# Fitting a minibinder to a T9SS sorting domain

The starting design is a helical minibinder of 68 residues, and the model finds no convincing way to seat it on its target, a T9SS type A sorting domain-containing protein from Reichenbachiella sp. Every structure and effect described here comes from structure prediction, with no binding measured.

Target sequence: VNNQDLDRAQLYPNPVEQTLHLKPEASMMGAIQVYIFKESGKIVETTTLHKTHLTQVFEIDVQNLNRGLYFVKMINDNTTATFKISKE

Starting design: MSKKELNRKARKILKKAEKAVKKGDYDKAFDIVLEFYIKNGADDSDFDSETRSQMTDVKRAYVKYVDQ

Structure prediction before any mutation:
Amino acid sequence: VNNQDLDRAQLYPNPVEQTLHLKPEASMMGAIQVYIFKESGKIVETTTLHKTHLTQVFEIDVQNLNRGLYFVKMINDNTTATFKISKE
Amino acid sequence: MSKKELNRKARKILKKAEKAVKKGDYDKAFDIVLEFYIKNGADDSDFDSETRSQMTDVKRAYVKYVDQ
Repeated sequence: VNNQDLDRAQLYPNPVEQTLHLKPEASMMGAIQVYIFKESGKIVETTTLHKTHLTQVFEIDVQNLNRGLYFVKMINDNTTATFKISKE
Repeated sequence: MSKKELNRKARKILKKAEKAVKKGDYDKAFDIVLEFYIKNGADDSDFDSETRSQMTDVKRAYVKYVDQ
């Protein structure tokens, strides 16, 4: 069993145009707060995901975001993860 | 809530966030600031200039940390 594939968080596509797919790491369960922010630190998107399965992919509509560099932070009670993405 | 009270509360949490920055715990510092913005529905325009500058310093430190 390849635990890296099950546990690893993934955000795709990168670059992204309209729909960002978020696969939180397997251990990140329940309510997950997601923040998208610019390189300046300005928060442009917030949402809450509700993860009920070890492998689960969520979608966020990002078509309204301007072109540029963004960071996506995912937080639950125990874990935080941040990813750099490019919006086209 | 009044802008005066919002800024007073912001300065309180900024003391905690700045301590975290000094310890190099940029995740903690950013979480403190981010939670404040979300809980209060706050925008940078709600803060006086000194408070806004301190918020920006914490956010900038975090961005630099994660971009490495």

Each variant is compared with the parent sequence, meaning the best design so far.

## Helices 2 and 3 of the binder

What happens when the binder takes F30N and L34Y in helix 2, with Y62F and D67Y in helix 3? None of the old residues has a known partner, since the start has no settled position. The variant is predicted to bind worse and is dropped. It also lacks a reliable pose, so no contacts explain the result.

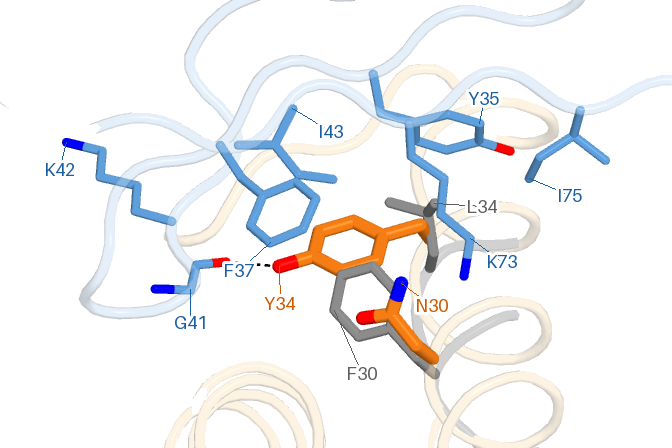
Binder swaps L34Y and F30N near target Tyr35, Phe37, Ile43 and Lys73, with old side chains in gray, new ones in orange and target residues in blue. The close-ups each come from a single predicted structure, whose polar contacts are dashed; the text follows the consensus of the predictions, so the two can differ.

How does the start respond to D27E and Y37D, both in helix 2 and again without known contacts? Predicted affinity is higher, and this variant becomes the parent sequence. The binder now has a defined pose, in which its Glu27 forms a salt bridge with target Lys73 and both hydrogen-bonds to and rests against target Thr80. Binder Asp37 finds no lasting partner. Glutamate's extra carbon may supply useful reach, although the two swaps are not tested apart.

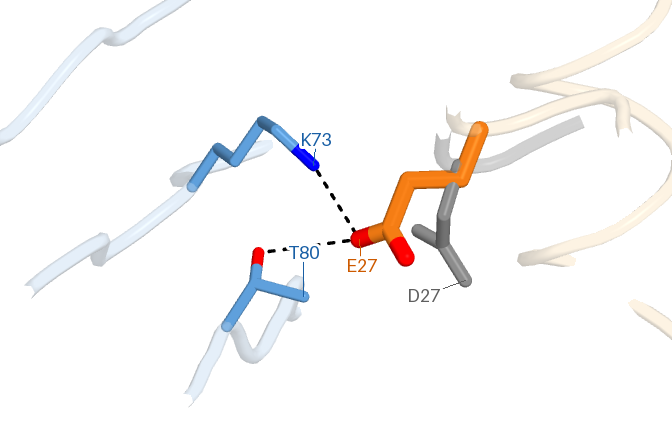
Binder swap D27E beside target Lys73 and Thr80.

What follows from E27D, D31N, T56S and Y62H together? Binder Glu27 meets target Lys73 and Thr80, Asp31 pairs with the same lysine, Thr56 grazes target Ser40, and Tyr62 hydrogen-bonds to target Lys73 and Thr82. The result is a predicted loss, and the pose becomes uncertain. Much of the lysine's polar surroundings is shortened or neutralized at once, a plausible cause that singles out no one swap.

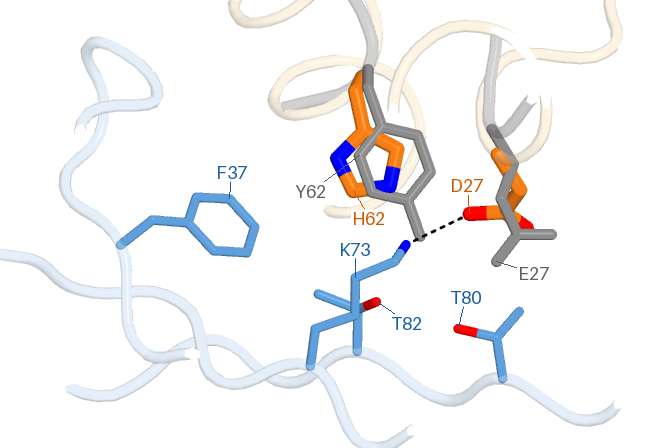
Binder swaps Y62H and E27D with target Phe37, Lys73, Thr80 and Thr82.

## The target's strands and the loop around Gly41

In the parent sequence, binder Ile38 of helix 2 lies against target Tyr35, and Lys59 of helix 3 against target Gly41. What do I38E and K59N do? The variant is predicted to bind worse, and the model cannot place it with confidence. A carboxylate may be a poor substitute for a hydrocarbon beside an aromatic ring, but either swap could be responsible.

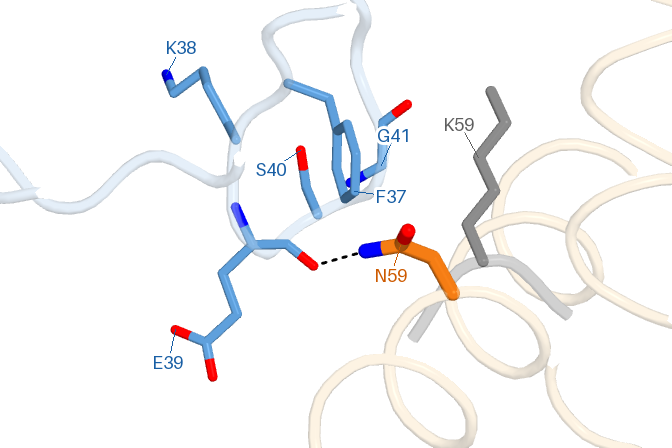
Binder swap K59N by the target stretch from Phe37 to Gly41.

Binder Leu34 contacts target Tyr35 and Ile43, while Val66 in helix 3 contacts target Phe71 and Thr82. How do L34Y and V66Y fare? Predicted affinity is far lower, with no dependable pose. Two large rings replace compact aliphatic groups, so crowding at one or both sites is a reasonable inference.

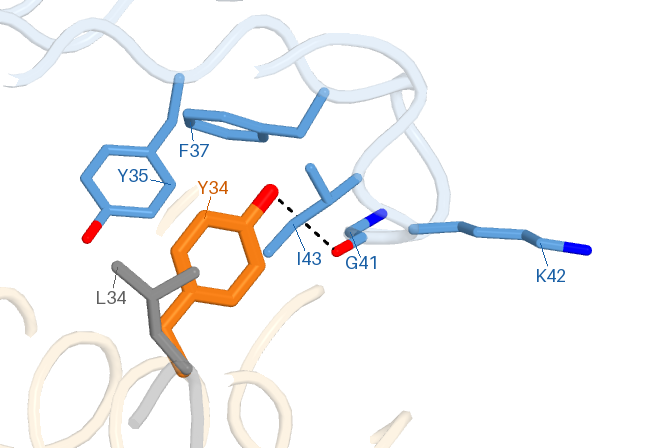
Binder swap L34Y among target Tyr35, Phe37 and Ile43.

What is the effect of D48E, in a binder loop where Asp48 has no persistent target contact? Predicted affinity is about the same, and the parent sequence stays. Glu48 finds no regular partner either, so the swap probably just moves a charge slightly within the solvent.

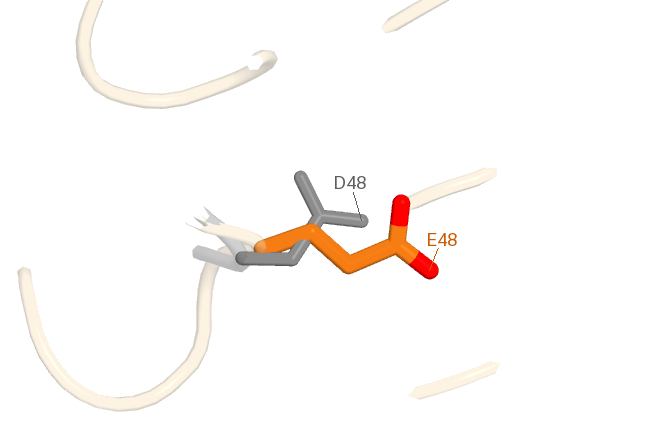
Binder swap D48E, with the old binder laid onto the new pose and no target residue close enough to draw.

What about V66E alone, replacing the binder valine that rests on target Phe71 and Thr82? This is a predicted loss, and the binder no longer settles in place. The likely reason is that a charged group must shed water to sit against a phenyl ring, which offers no compensating charge.

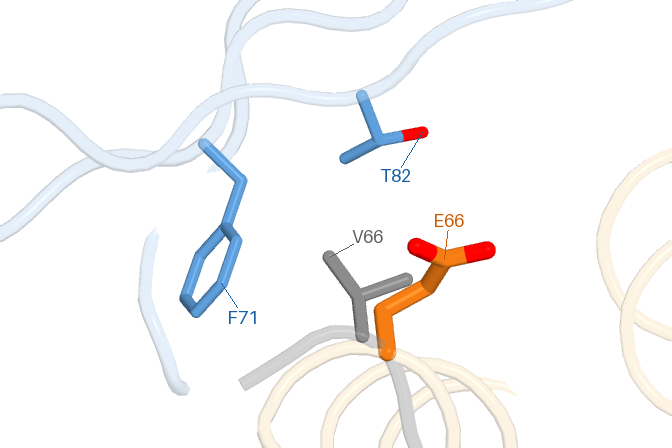
Binder swap V66E facing target Phe71 and Thr82.

Binder Lys59 leans on target Gly41. Does K59R change anything? Predicted binding is essentially unchanged, and the swap is not kept. Arg59 leans on the same glycine and adds no contact, suggesting that these two long, positive side chains do the same modest job.

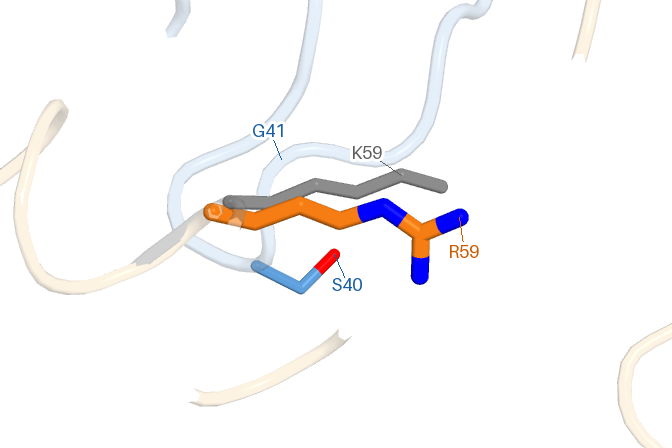
Binder swap K59R next to target Ser40 and Gly41.

## The surface around target Phe37, Phe71 and Lys73

Binder Phe30 covers target Phe37 and Lys73, and Tyr62 hydrogen-bonds to target Lys73 and Thr82. What comes of F30L with Y62N? The variant is predicted to bind far worse and has no trustworthy pose. Leucine offers less flat surface than phenylalanine, and asparagine cannot reach as far as a tyrosine hydroxyl. Either shortfall, or both, could undo this patch.

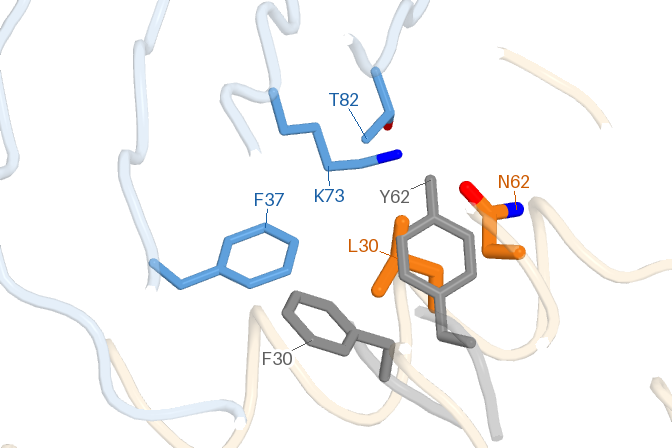
Binder swaps F30L and Y62N around target Phe37, Lys73 and Thr82.

How does the binder take E27D, K59N, V66I and D67M? Its Glu27 meets target Lys73 and Thr80, Lys59 meets target Gly41, and Val66 meets target Phe71 and Thr82. Its Asp67 lies against target Phe71 and Lys84, forming a salt bridge with the latter. Predicted affinity is lower, and the placement is unreliable. E27D has now appeared in two losses, which fits a need for glutamate's length without establishing it.

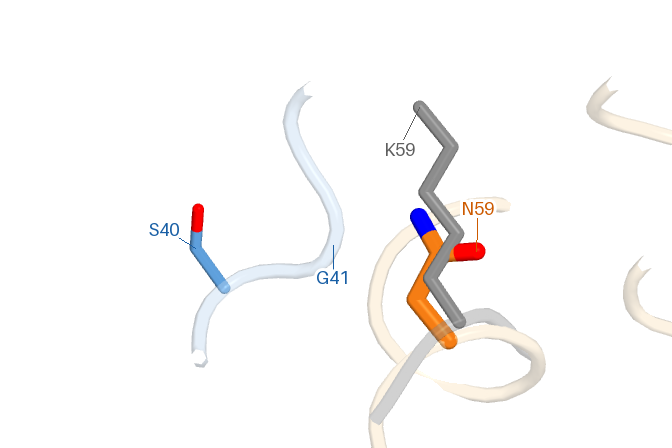
Binder swap K59N near target Ser40 and Gly41, with the variant laid onto the earlier design's pose.

Binder Asp31, in helix 2, forms a salt bridge with target Lys73. What does D31E do? Predicted affinity holds about level, so Asp31 stays. Glu31 keeps the bridge and also lies along the lysine, but the added contact apparently matters little when either acid can reach.

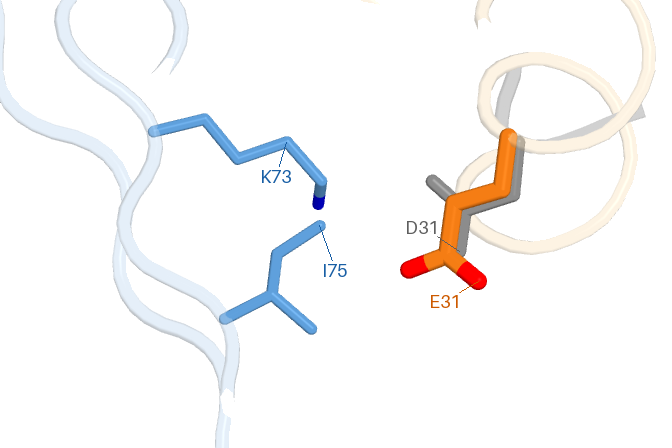
Binder swap D31E with target Lys73 and Ile75.

What results from D31Y, K59Q, R60E and V66F? Binder Asp31 pairs with target Lys73, Lys59 and Arg60 touch target Gly41 and Ser40 respectively, and Val66 sits on target Phe71 and Thr82. The predicted loss is large, and no clear pose survives. A salt bridge partner is removed, a ring replaces valine, and an acid arrives near a loop carrying target Glu39. Any of these might contribute.

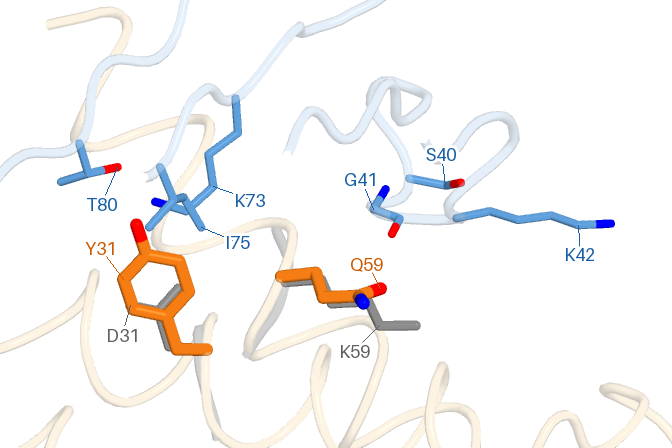
Binder swaps D31Y and K59Q near target Ser40, Gly41, Lys73 and Thr80, with the variant laid onto the earlier design's pose.

How do F30L, I38M, Y62N and V66F work together? Binder Phe30 touches target Phe37 and Lys73, Ile38 touches target Tyr35, Tyr62 bonds to target Lys73 and Thr82, and Val66 touches target Phe71 and Thr82. The variant is predicted to bind far worse, again without a firm placement. F30L and Y62N already give a large predicted loss as a pair, so this says little about the other two swaps.

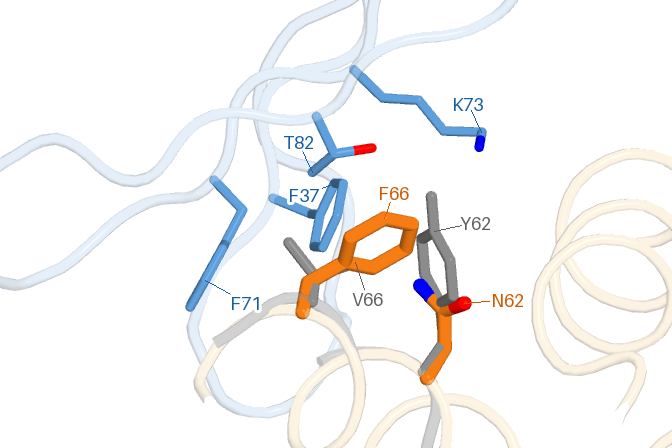
Binder swaps V66F and Y62N by target Phe37, Phe71, Lys73 and Thr82, with the variant laid onto the earlier design's pose.

## Target Tyr35, Ile43 and the loop between them

What does L34H do on its own, where binder Leu34 rests on target Tyr35 and Ile43? Predicted affinity is lower, and the pose is in doubt. A rigid, polar ring probably suits this nonpolar spot poorly, which agrees with the predicted losses of both variants carrying tyrosine here.

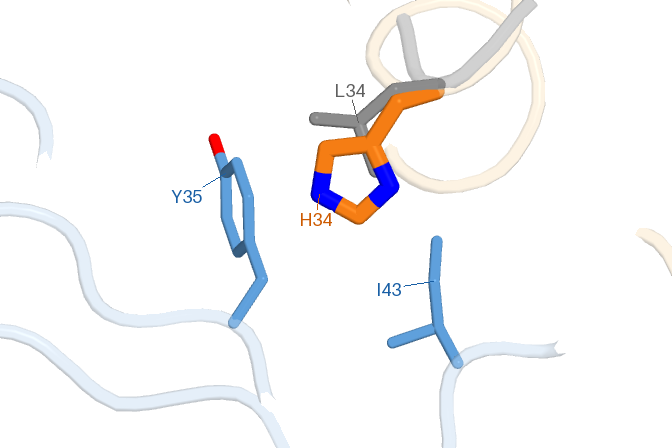
Binder swap L34H against target Tyr35 and Ile43.

Binder Leu34 touches target Tyr35 and Ile43, and Ile38 shares that tyrosine. What happens with L34A and I38L? The variant is predicted to bind about as well, and the parent sequence stands. Binder Ala34 keeps only target Tyr35, Leu38 moves to target Thr46, and Tyr62 now lies against target Lys73. Leucine's full bulk seems dispensable at binder position 34, at least in this combination.

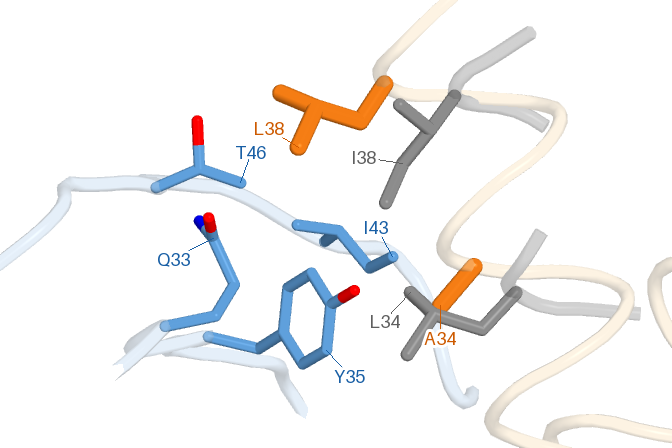
Binder swaps L34A and I38L with target Gln33, Tyr35, Ile43 and Thr46.

And I38V, which trims the binder isoleucine lying on target Tyr35? There is no real change in predicted affinity, and Ile38 is retained. Val38 touches the same ring, so the missing carbon appears to contribute little.

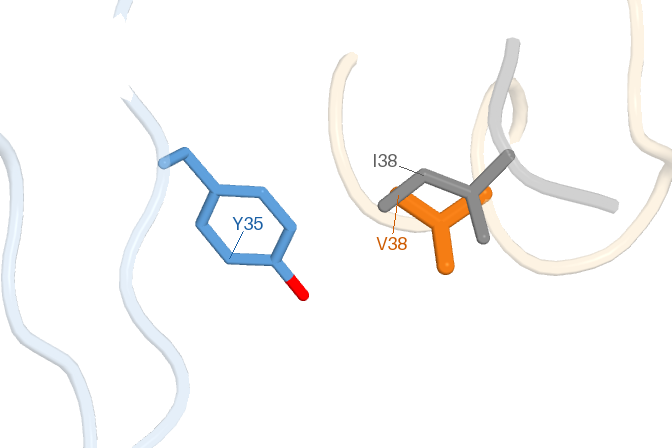
Binder swap I38V beside target Tyr35.

What comes of L34A with R52L, K59N and D67M in helix 3? Binder Leu34 contacts target Tyr35 and Ile43, Arg52 has no stable partner, and Lys59 contacts target Gly41. Binder Asp67 touches target Phe71 and forms a salt bridge with target Lys84. The variant is predicted to bind better and becomes the parent sequence.

The pose shifts. Binder Asn59 nestles against target Phe37, Ser40 and Gly41 and hydrogen-bonds to the backbone of target Lys38 and Glu39, a natural role for a short amide beside a loop. Binder Met67 spreads over target Phe71, Thr82 and Phe83, while Ala34 and Leu52 only brush target Ile43 and Ser40 respectively. Binder Phe30 picks up target Tyr35, and Asp37 pairs with target Lys42. In exchange, binder Glu27 leaves target Thr80 and Asp31 loses its salt bridge.

No swap can claim the predicted gain alone. K59N and D67M both appear in earlier losses, so their value may depend on their companions. Perhaps the small Ala34 lets the helices settle differently.

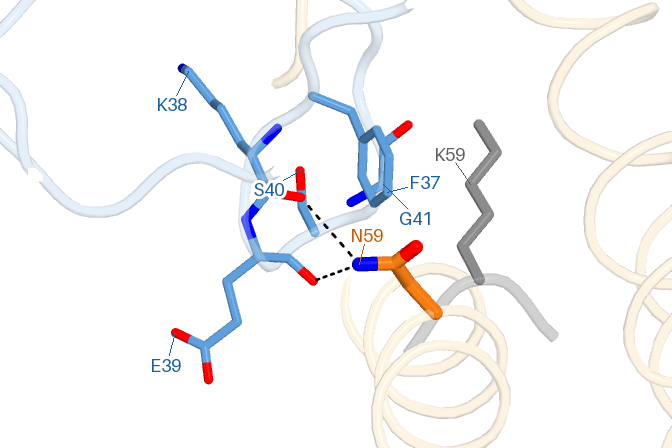
Binder swap K59N along target Phe37, Lys38, Glu39, Ser40 and Gly41.

Binder Asp37 now lies against target Lys42, forms a salt bridge with it, and hydrogen-bonds to the backbone of target Ile43. What does D37Y do? Predicted affinity is far higher, and the swap is kept. Binder Tyr37 covers target Gly41 and Lys42 and hydrogen-bonds to target Ser40. Binder Asp43 takes over the salt bridge, and Phe30 and Ala34 close onto target Ile43. Meanwhile binder Phe30 leaves target Tyr35, Ile38 leaves target Ile43, and Asp44 stops resting on target Lys42.

Glycine leaves the loop backbone exposed, which likely suits a flat ring with a polar tip. This swap restores the starting residue, so the earlier predicted gain may have come from D27E, or tyrosine may help only in the shifted pose.

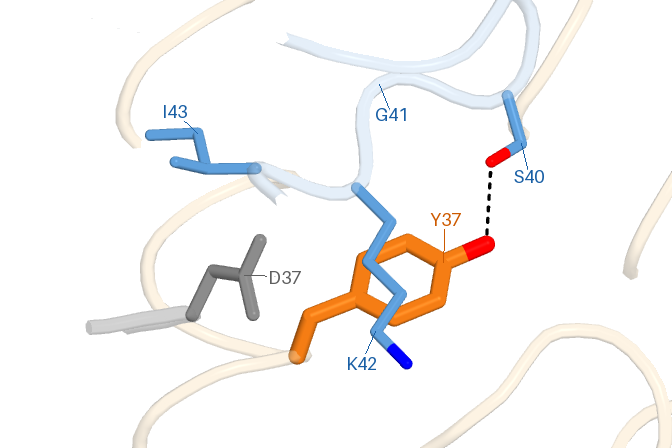
Binder swap D37Y over target Ser40, Gly41, Lys42 and Ile43.

## What the target asks of a binder

That variant is the best overall. It differs from the start by D27E, L34A, R52L, K59N and D67M, has a confidently modelled interface, and is predicted to bind far better.

Final design: MSKKELNRKARKILKKAEKAVKKGDYEKAFDIVAEFYIKNGADDSDFDSETLSQMTDVNRAYVKYVMQ

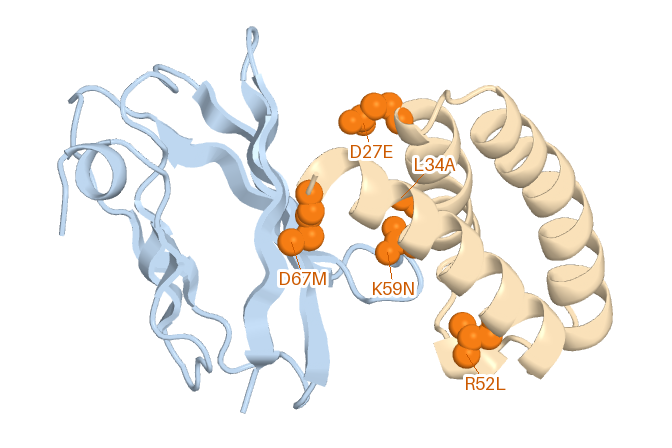
The whole final complex, with the target in pale blue, the binder in pale orange and the side chains that differ from the start as orange spheres.

The predictions favor a close fit around the target loop from Lys38 to Ile43. Binder Tyr37 has the clearest support from a single swap, and Asn59 supplies an amide for the loop's backbone. Complementary charges surround them in the model: binder Asp43 pairs with target Lys42, Asp44 with target Lys38, and Arg60 with target Glu39.

On the target's strands, the predictions favor mostly nonpolar cover. Binder Phe30, Tyr62 and Val63 gather on target Phe37, and a small Ala34 meets target Ile43. Binder Val66 rests on target Thr82, with the flexible Met67 reaching across target Phe71, Thr82, Phe83 and Lys84. Target Lys73 takes a long acid, binder Glu27, and a hydrogen bond from binder Tyr62. Most of these preferences rest on modelled contacts or grouped swaps.

The predictions argue against histidine at binder position 34, glutamate at 66, and giving up the aromatic rings at 30 and 62 together. Less directly, they discourage large rings at 34 or 66 and shortening Glu27. Conservative swaps at binder positions 31, 38 and 48 make little predicted difference in the earlier pose.